Researcher: The target is a secreted protein from Actinokineospora, possibly just one domain of it, and the binder is a nanobody.

Target sequence: MAPASATTLVIPCTPDPANNRWSCTNRPNTEIIDDHVTVGHLQRSRNYFFCRQDGDGPLGTHWIYTRADNGNYGFARGNDVFETDGLPDC

Starting nanobody: QVQLVESGGGLVQAGGSLKVSCAASGRTIGILTMAWFRQAPGKEREFVSGINKDGNTYYADSVKGRFTISRDNTKNTVSLQMDSLKPEDTAVYYCAATYINLVGKYLEDQFAYWGQGTQVTVSS

Backbone model:
């Protein structure tokens, strides 16, 4: 049964404690941003993430720190990375 | 974007002392974890010392008791005071920074911003 199992196809963030990082699922082609500028993308849907930074303001926006495919560091939008409650605060 | 510029390297006799400094720009260092790494010729770059956003300090075993990391938020600098220097401490010392608030191991691939390095040479 395909569609209901799609939510079970989202593997939760898995810790990699030896490297202080988490393997998490993200949207394909997730945009990575630093200082309001796109610095790279994550084309694959399973990547490593380091920490979560909650935003200010009424919407409670959060950002997930990572390294893009091109090697640049930056933040993914919280809505692009799934099941991140277990990540440490930045 | 964060830019890091190291200074204070030089030649010193074994048993001597030297202080290297790292000036940061683009962001205040109060929101960053700062670290020193070093690389001797022909060797891999290795962790030396770090100071996280909470002010907690960390040291590689080879430098504990001899090196002291500190930061000055007013000058936006981080410094490494190196005492009882040995020829084995000869290396290029790199300042590095990350947004991750590290509370344990300091791994090279967690650091986004790197300085150009400053040479420290310890003669016998």
């Amino acid at each position: 049964m395909a569609p209901a199992s799609a939510t079970t196809l989202v593997i939760p963030c898995t810790p990699d404690p030896a490297n202080n990082r988490w393997s998490c699922t993200n949207r394909p082609n997730t945009e990575i941003i630093d200082d309001h500028v796109t610095v790279g993308h994550l084309q694959r849907s399973r990547n490593y993430f380091f920490c979560r930074q909650d935003g200010d303001g009424p919407l409670g926006t959060h950002w997930i720190y990572t390294r893009a495919d091109n090697g640049n560091y930056g933040f993914a939008r919280g809505n692009d990375v799934f099941e991140t409650d277990g990540l440490p605060d930045c | 974007q964060v830019q890091l510029v190291e200074s204070g390297g030089g030649l010193v006799q074994a048993g001597g002392s030297l202080k290297v400094s790292c000036a940061a720009s683009g962001r205040t260092i109060g929101i960053l974890t700062m670290a020193w790494f070093r690389q001797a010729p022909g060797k891999e770059r290795e962790f030396v010392s770090g100071i996280n956003k909470d002010g907690n300090t960390y040291y590689a075993d080879s430098v504990k008791g001899r090196f002291t990391i500190s930061r000055d938020n007013t000058k936006n600098t981080v410094s490494l005071q190196m005492d009882s220097l040995k020829p084995e401490d000869t290396a290029v010392y790199y300042c590095a920074a990350t947004y991750i608030n590290l509370v344990g191991k300091y791994l090279e691939d967690q650091f986004a911003y790197w300085g150009q390095g400053t040479q420290v040479t310890v003669s016998s």

What does the site look like?

Modeller: The target's strands present aromatic F50, Y65, Y73 and F75, along with D34 and Q53, while its loops supply N19, N20, D35 and C90. Numbering is sequential along each chain, with no antibody scheme. Every structure and binding effect here is computed rather than measured.

Researcher: I'll compare each design with the incumbent, the best so far. In the nanobody's CDR3, Q110 rests on target N20 and hydrogen-bonds to the backbone of N19 and N20, while F111 grazes target Y73. Would Q110N/F111L be a predicted upgrade for binding?

Modeller: Yes, a large predicted upgrade, and it becomes the incumbent. N110 keeps the bond to the N19 backbone and bonds to N20 itself, L111 still grazes Y73, and nanobody L102 settles against N20. The shorter amide may fit this loop better, though the two mutations share the credit.

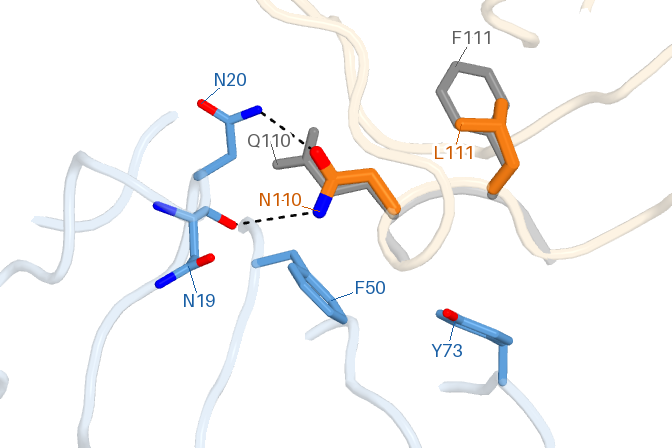
Q110N/F111L near target N19, N20, F50 and Y73, with old side chains gray, new ones orange and target residues blue. Only one of the repeated predictions is pictured each time, with dashes for its possible hydrogen bonds; only those that persist from model to model count as bonds in the text.

Researcher: D109 in CDR3 has a backbone hydrogen bond to target Y73. Does D109M make a weaker binder in the model?

Modeller: Yes, a far weaker predicted binder. M109 lies against target N19, the Y73 bond goes, and the pose shifts. Since that bond uses the backbone, aspartate may contribute by shaping the loop.

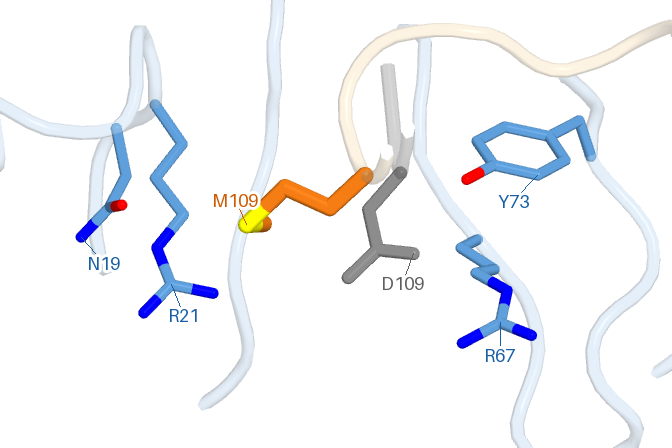
D109M with target N19, R21, R67 and Y73.

Researcher: L107, also in CDR3, leans on target N19. Does L107M undermine the incumbent's predicted binding?

Modeller: Yes, it undermines it badly in the model. Methionine still touches N19, and nanobody R27 gains packing against target D35, but nanobody L102, K105 and N110 all lose interactions with target N20. Branched leucine probably braces the loop better than flexible methionine.

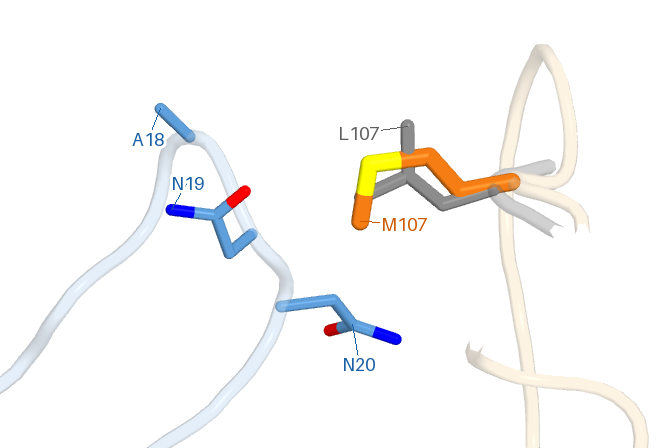
L107M beside target A18, N19 and N20.

Researcher: T98 in CDR3 only brushes target Y65. Does T98M compromise predicted binding?

Modeller: Yes, the prediction is severely compromised, with no reliable placement of the nanobody. So faint a contact cannot explain that; threonine may support the base of CDR3.

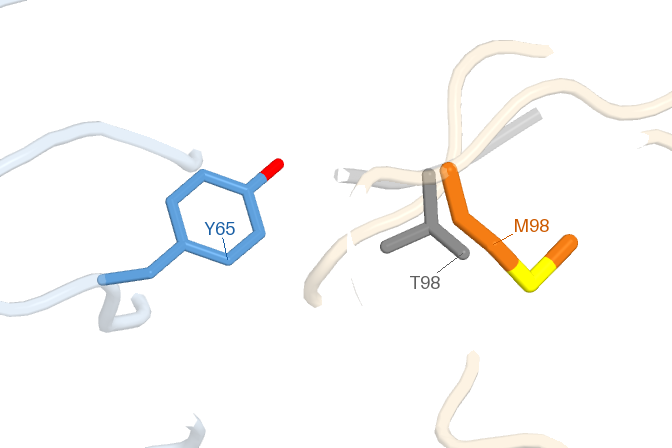
T98M overlaid on the incumbent's pose, near target Y65.

Researcher: Nanobody Y99 sits against target Y65 and F75, and N110 bonds to target N19 and N20. With Y99F/N110W, would the modelled nanobody hold on more firmly?

Modeller: No, much less firmly, the prediction says, and the pose is too uncertain to read. Tryptophan may be too bulky for position 110, but the loss of the tyrosine hydroxyl is not tested separately.

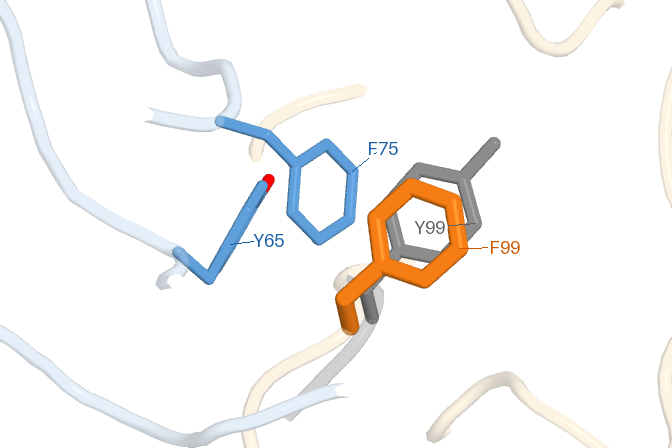
The Y99F mutation with target Y65 and F75.

Researcher: Take N110H alone, replacing the asparagine that bonds to target N19 and N20. In the model, does it tighten or loosen the complex?

Modeller: It loosens the modelled complex greatly. Histidine keeps the N19 backbone bond and reaches target F50, but drops the N20 bond. Nanobody L102's packing and K105's backbone bond to N20 go too, suggesting that the ring disturbs a shared arrangement.

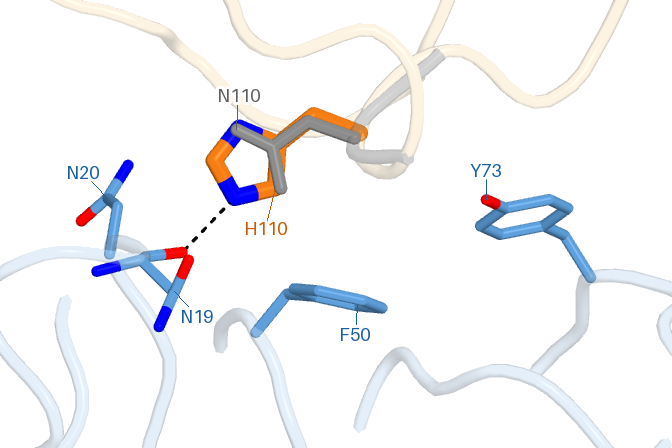
N110H among target N19, N20, F50 and Y73.

Researcher: L32 in CDR1 has no lasting target contact, and N110 has its two bonds to the target loop. Suppose someone swaps in L32F/N110Q. Is that a predicted upgrade?

Modeller: No, a predicted downgrade. F32 makes no lasting contact either. Q110 bonds only to the N19 backbone, and nanobody L102 and K105 lose target N20, although R27 gains packing against target D35. Glutamine may be one carbon too long, but L32F could contribute.

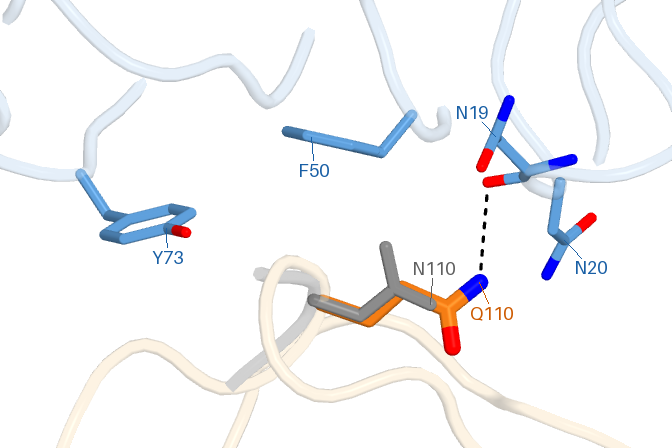
The N110Q mutation with target N19, N20, F50 and Y73.

Researcher: Might N110L, putting a hydrocarbon in place of the amide that bonds to target N19 and N20, weaken predicted binding?

Modeller: Yes, predicted binding is much weaker. Leucine nestles against target N20 and F50 but makes neither hydrogen bond. Nanobody K105 loses its bond to N20, and L107 leaves N19. Similar size apparently cannot substitute for polar atoms here.

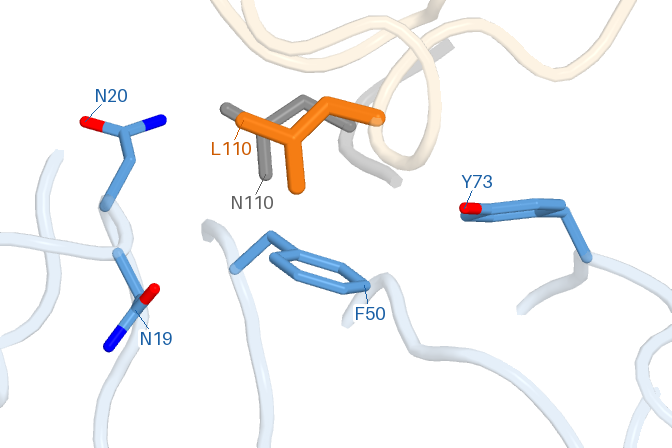
N110L beside target N19, N20, F50 and Y73.

Researcher: A112 in CDR3 rests on target Y73. Does A112S undermine what the incumbent does well in the model?

Modeller: No, it keeps pace in the prediction, and the incumbent stays. Serine retains Y73 and adds a hydrogen bond to target Y65, while nanobody Q1 and R27 gain contacts around target D34 and D35. However, nanobody L102 and K105 lose N20, and D109 loses its Y73 bond. The gains and losses seem to cancel.

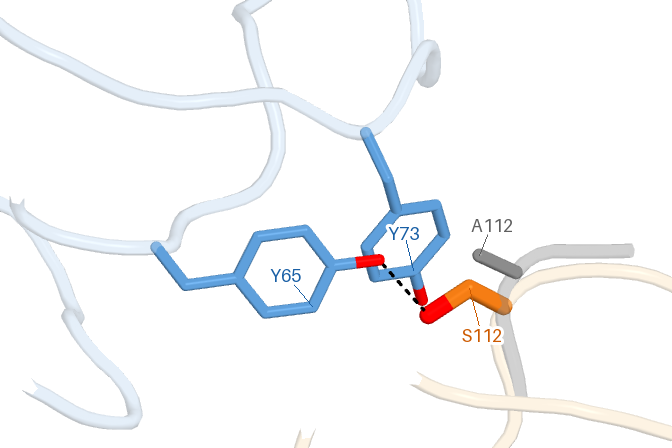
A112S with target Y65 and Y73.

Researcher: Does Y99R, replacing the CDR3 ring that lies against target Y65 and F75, compromise predicted binding?

Modeller: No, it's a predicted improvement and the new incumbent. Arginine keeps both aromatic contacts and hydrogen-bonds to target Q53, while nanobody R27 adds a salt bridge to target D34. Its flat, charged tip can lie against rings while offering polar atoms, which may suit this patch, though the new bond need not be the cause.

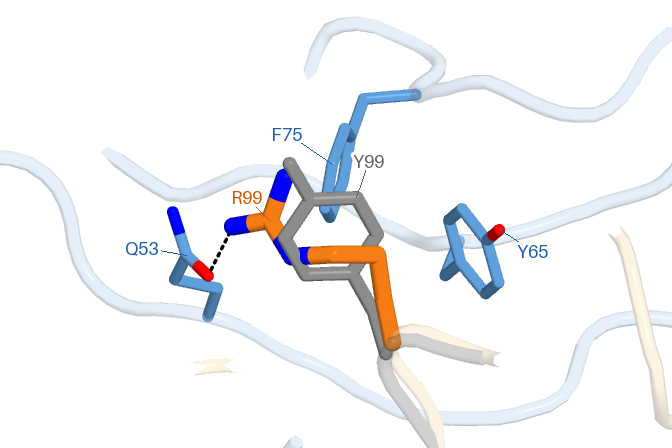
Y99R with target Q53, Y65 and F75.

Researcher: In CDR1, R27 forms salt bridges with target D34 and D35, while G30 has no persistent contact. Is R27K/G30S expected to hold the target more firmly?

Modeller: Yes, more firmly in the prediction, so both mutations carry forward. Lysine makes the same salt bridges and S30 stays without a persistent partner, so contacts don't explain the gain. Serine might stiffen CDR1, or lysine might fit the acidic pair better.

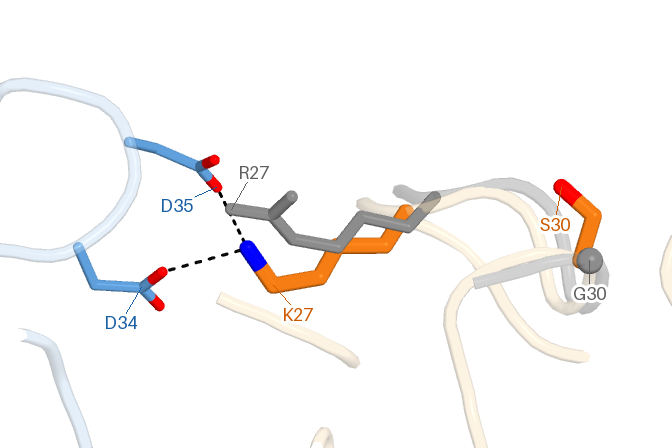
R27K/G30S with target D34 and D35.

Researcher: Nanobody K27 pairs with those aspartates, and K53 in CDR2 touches target C90 and hydrogen-bonds to its backbone. Does K27R/K53R tighten or loosen the modelled complex?

Modeller: It loosens the modelled complex. Both arginines reproduce the lysines' contacts, leaving the loss unexplained. A preference for lysine at 27 would fit this design and the previous one, but neither isolates it.

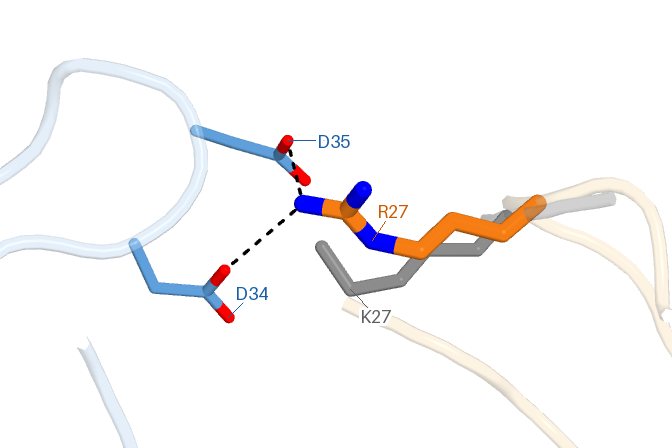
The K27R mutation beside target D34 and D35.

Researcher: Nanobody R99 bonds to target Q53 and lies against Y65 and F75, while its neighbor I100 contacts target F50 and Y65. Would R99M/I100F be a predicted upgrade?

Modeller: No, a steep predicted downgrade. M99 keeps the aromatic contacts without the Q53 bond, and F100 adds target C51 to isoleucine's partners. Nanobody K105 and Y113 lose their hydrogen bonds to target N20 and D34. The larger ring may displace CDR3, though either mutation could be responsible.

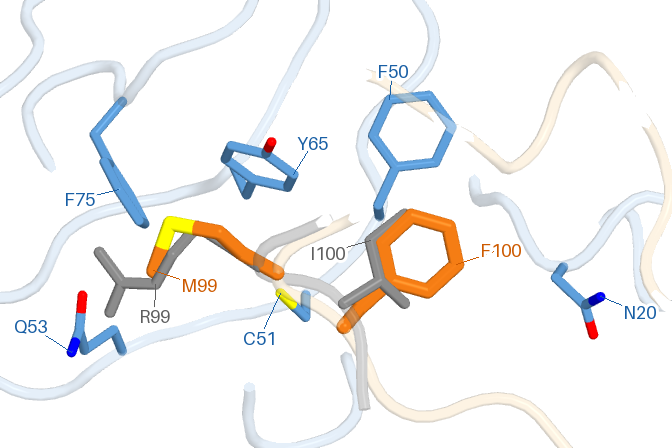
R99M/I100F among target N20, F50, C51, Q53, Y65 and F75.

Researcher: I wonder about R99H alone, at that same position against target Q53, Y65 and F75. Is it a weaker binder in the model?

Modeller: Not weaker, just about equivalent in the prediction, so R99 stays. Histidine contacts Y65 and F75 without bonding to Q53. That bond therefore looks dispensable, and a flat, nitrogen-bearing group against the rings may matter more.

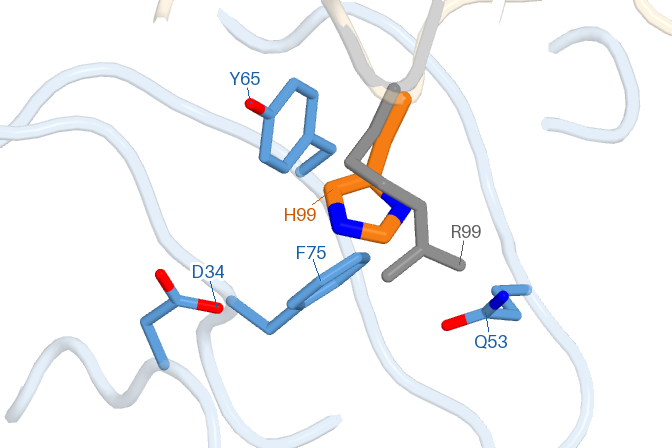
R99H with target D34, Q53, Y65 and F75.

Researcher: Nanobody T98 skims target Y65, and R99 engages target Q53, Y65 and F75. Does T98D/R99N undermine predicted binding?

Modeller: Yes, it undermines it heavily, and the model gives no trustworthy pose. A charge at 98 could upset the loop's base, or asparagine could be too short to cover the rings; the pair cannot tell us which.

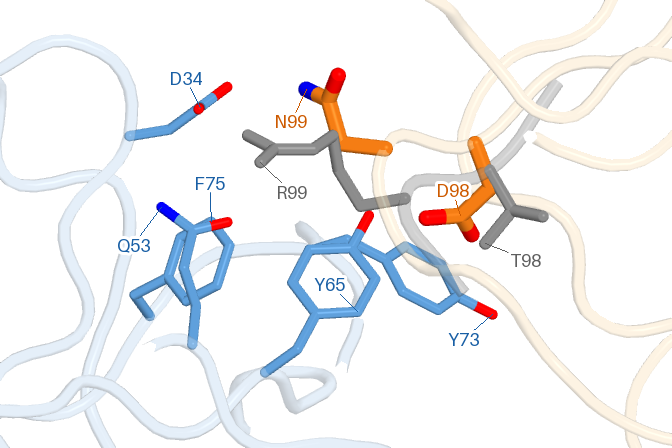
T98D/R99N overlaid on the incumbent's pose, with target D34, Q53, Y65, Y73 and F75.

Researcher: I100 in CDR3 fits against target F50 and Y65. Does I100T compromise predicted binding?

Modeller: Yes, the prediction suffers greatly. Threonine touches target C51 instead of either ring. Nanobody V103 gains a backbone bond to target N20, but Y113 loses its bond to target D34. A small polar side chain probably fills this hydrophobic spot poorly.

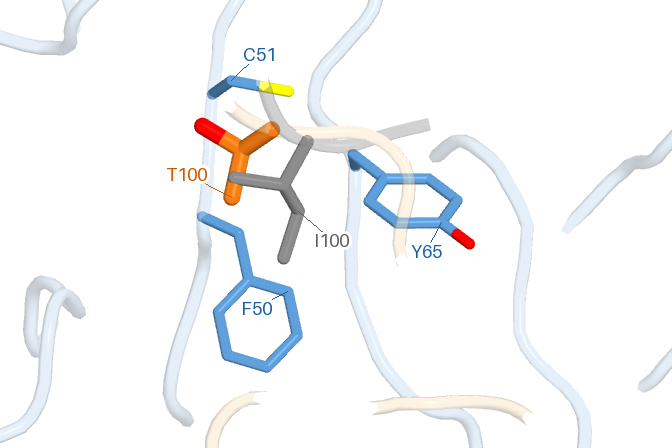
I100T near target F50, C51 and Y65.

Researcher: With I100V replacing that isoleucine against target F50 and Y65, would the modelled grip be firmer?

Modeller: No, less firm in the prediction, though the drop is milder than with threonine. Valine keeps both rings, but nanobody L102 leaves target N20 and Y113 loses target D34. Isoleucine's extra carbon may help seat the whole loop.

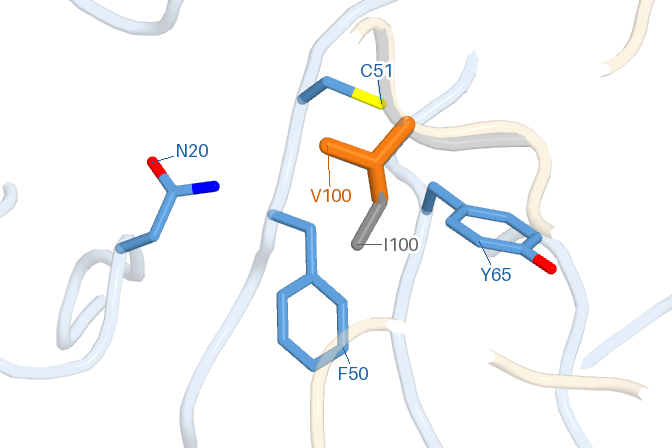
I100V with target N20, F50, C51 and Y65.

Researcher: Consider T98I/R99Y, changing the threonine that grazes target Y65 and the arginine that meets target Q53, Y65 and F75. Does the modelled complex tighten or loosen?

Modeller: It loosens sharply in the model, with no dependable pose. Tyrosine at 99 supports a pose in earlier designs, so suspicion falls on T98I. That fits the other replacements at 98, although this one is not isolated.

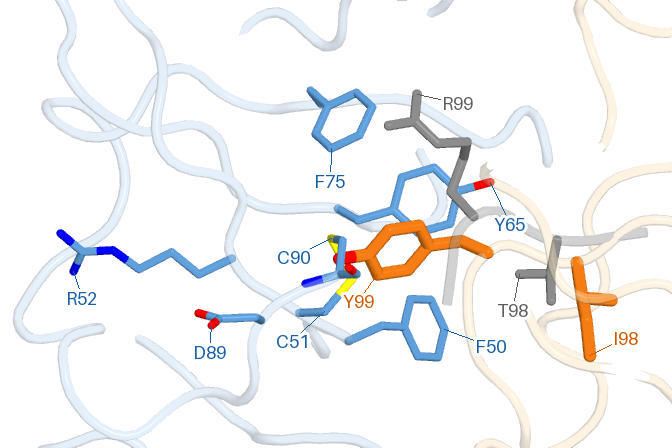
T98I/R99Y overlaid on the incumbent's pose, with target F50, C51, R52, Y65, F75, D89 and C90.

Researcher: Which design is best overall?

Modeller: The one carrying R27K/G30S/Y99R/Q110N/F111L. It is predicted to bind far better than the starting nanobody, with a confidently modelled interface.

Its sequence: QVQLVESGGGLVQAGGSLKVSCAASGKTISILTMAWFRQAPGKEREFVSGINKDGNTYYADSVKGRFTISRDNTKNTVSLQMDSLKPEDTAVYYCAATRINLVGKYLEDNLAYWGQGTQVTVSS

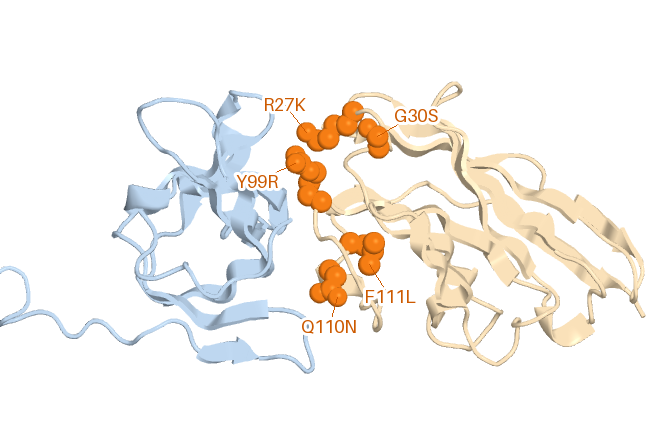
The final complex, with the target pale blue, the nanobody pale orange and side chains that differ from the start as orange spheres.

Researcher: What does this target want from a binder?

Modeller: The predictions favor a CDR3 that covers the target's aromatic patch while holding its N19 and N20 loop. For the rings, that means hydrophobic isoleucine at nanobody position 100, arginine or histidine at 99, and small alanine or serine at 112. For the loop, it means the short amide of nanobody N110, supported by L102, L107 and the backbone bond of K105.

Around that core, the favored design sets positive K27 against target D34 and D35, K53 against target C90, and Y113 in a hydrogen bond with D34. It also keeps nanobody T98 and D109, which may shape CDR3.

The predictions argue against replacing those two, making position 110 bulkier or nonpolar, shrinking position 100, or putting methionine at 107. Be wary of any new contact that costs the existing ones around target N20.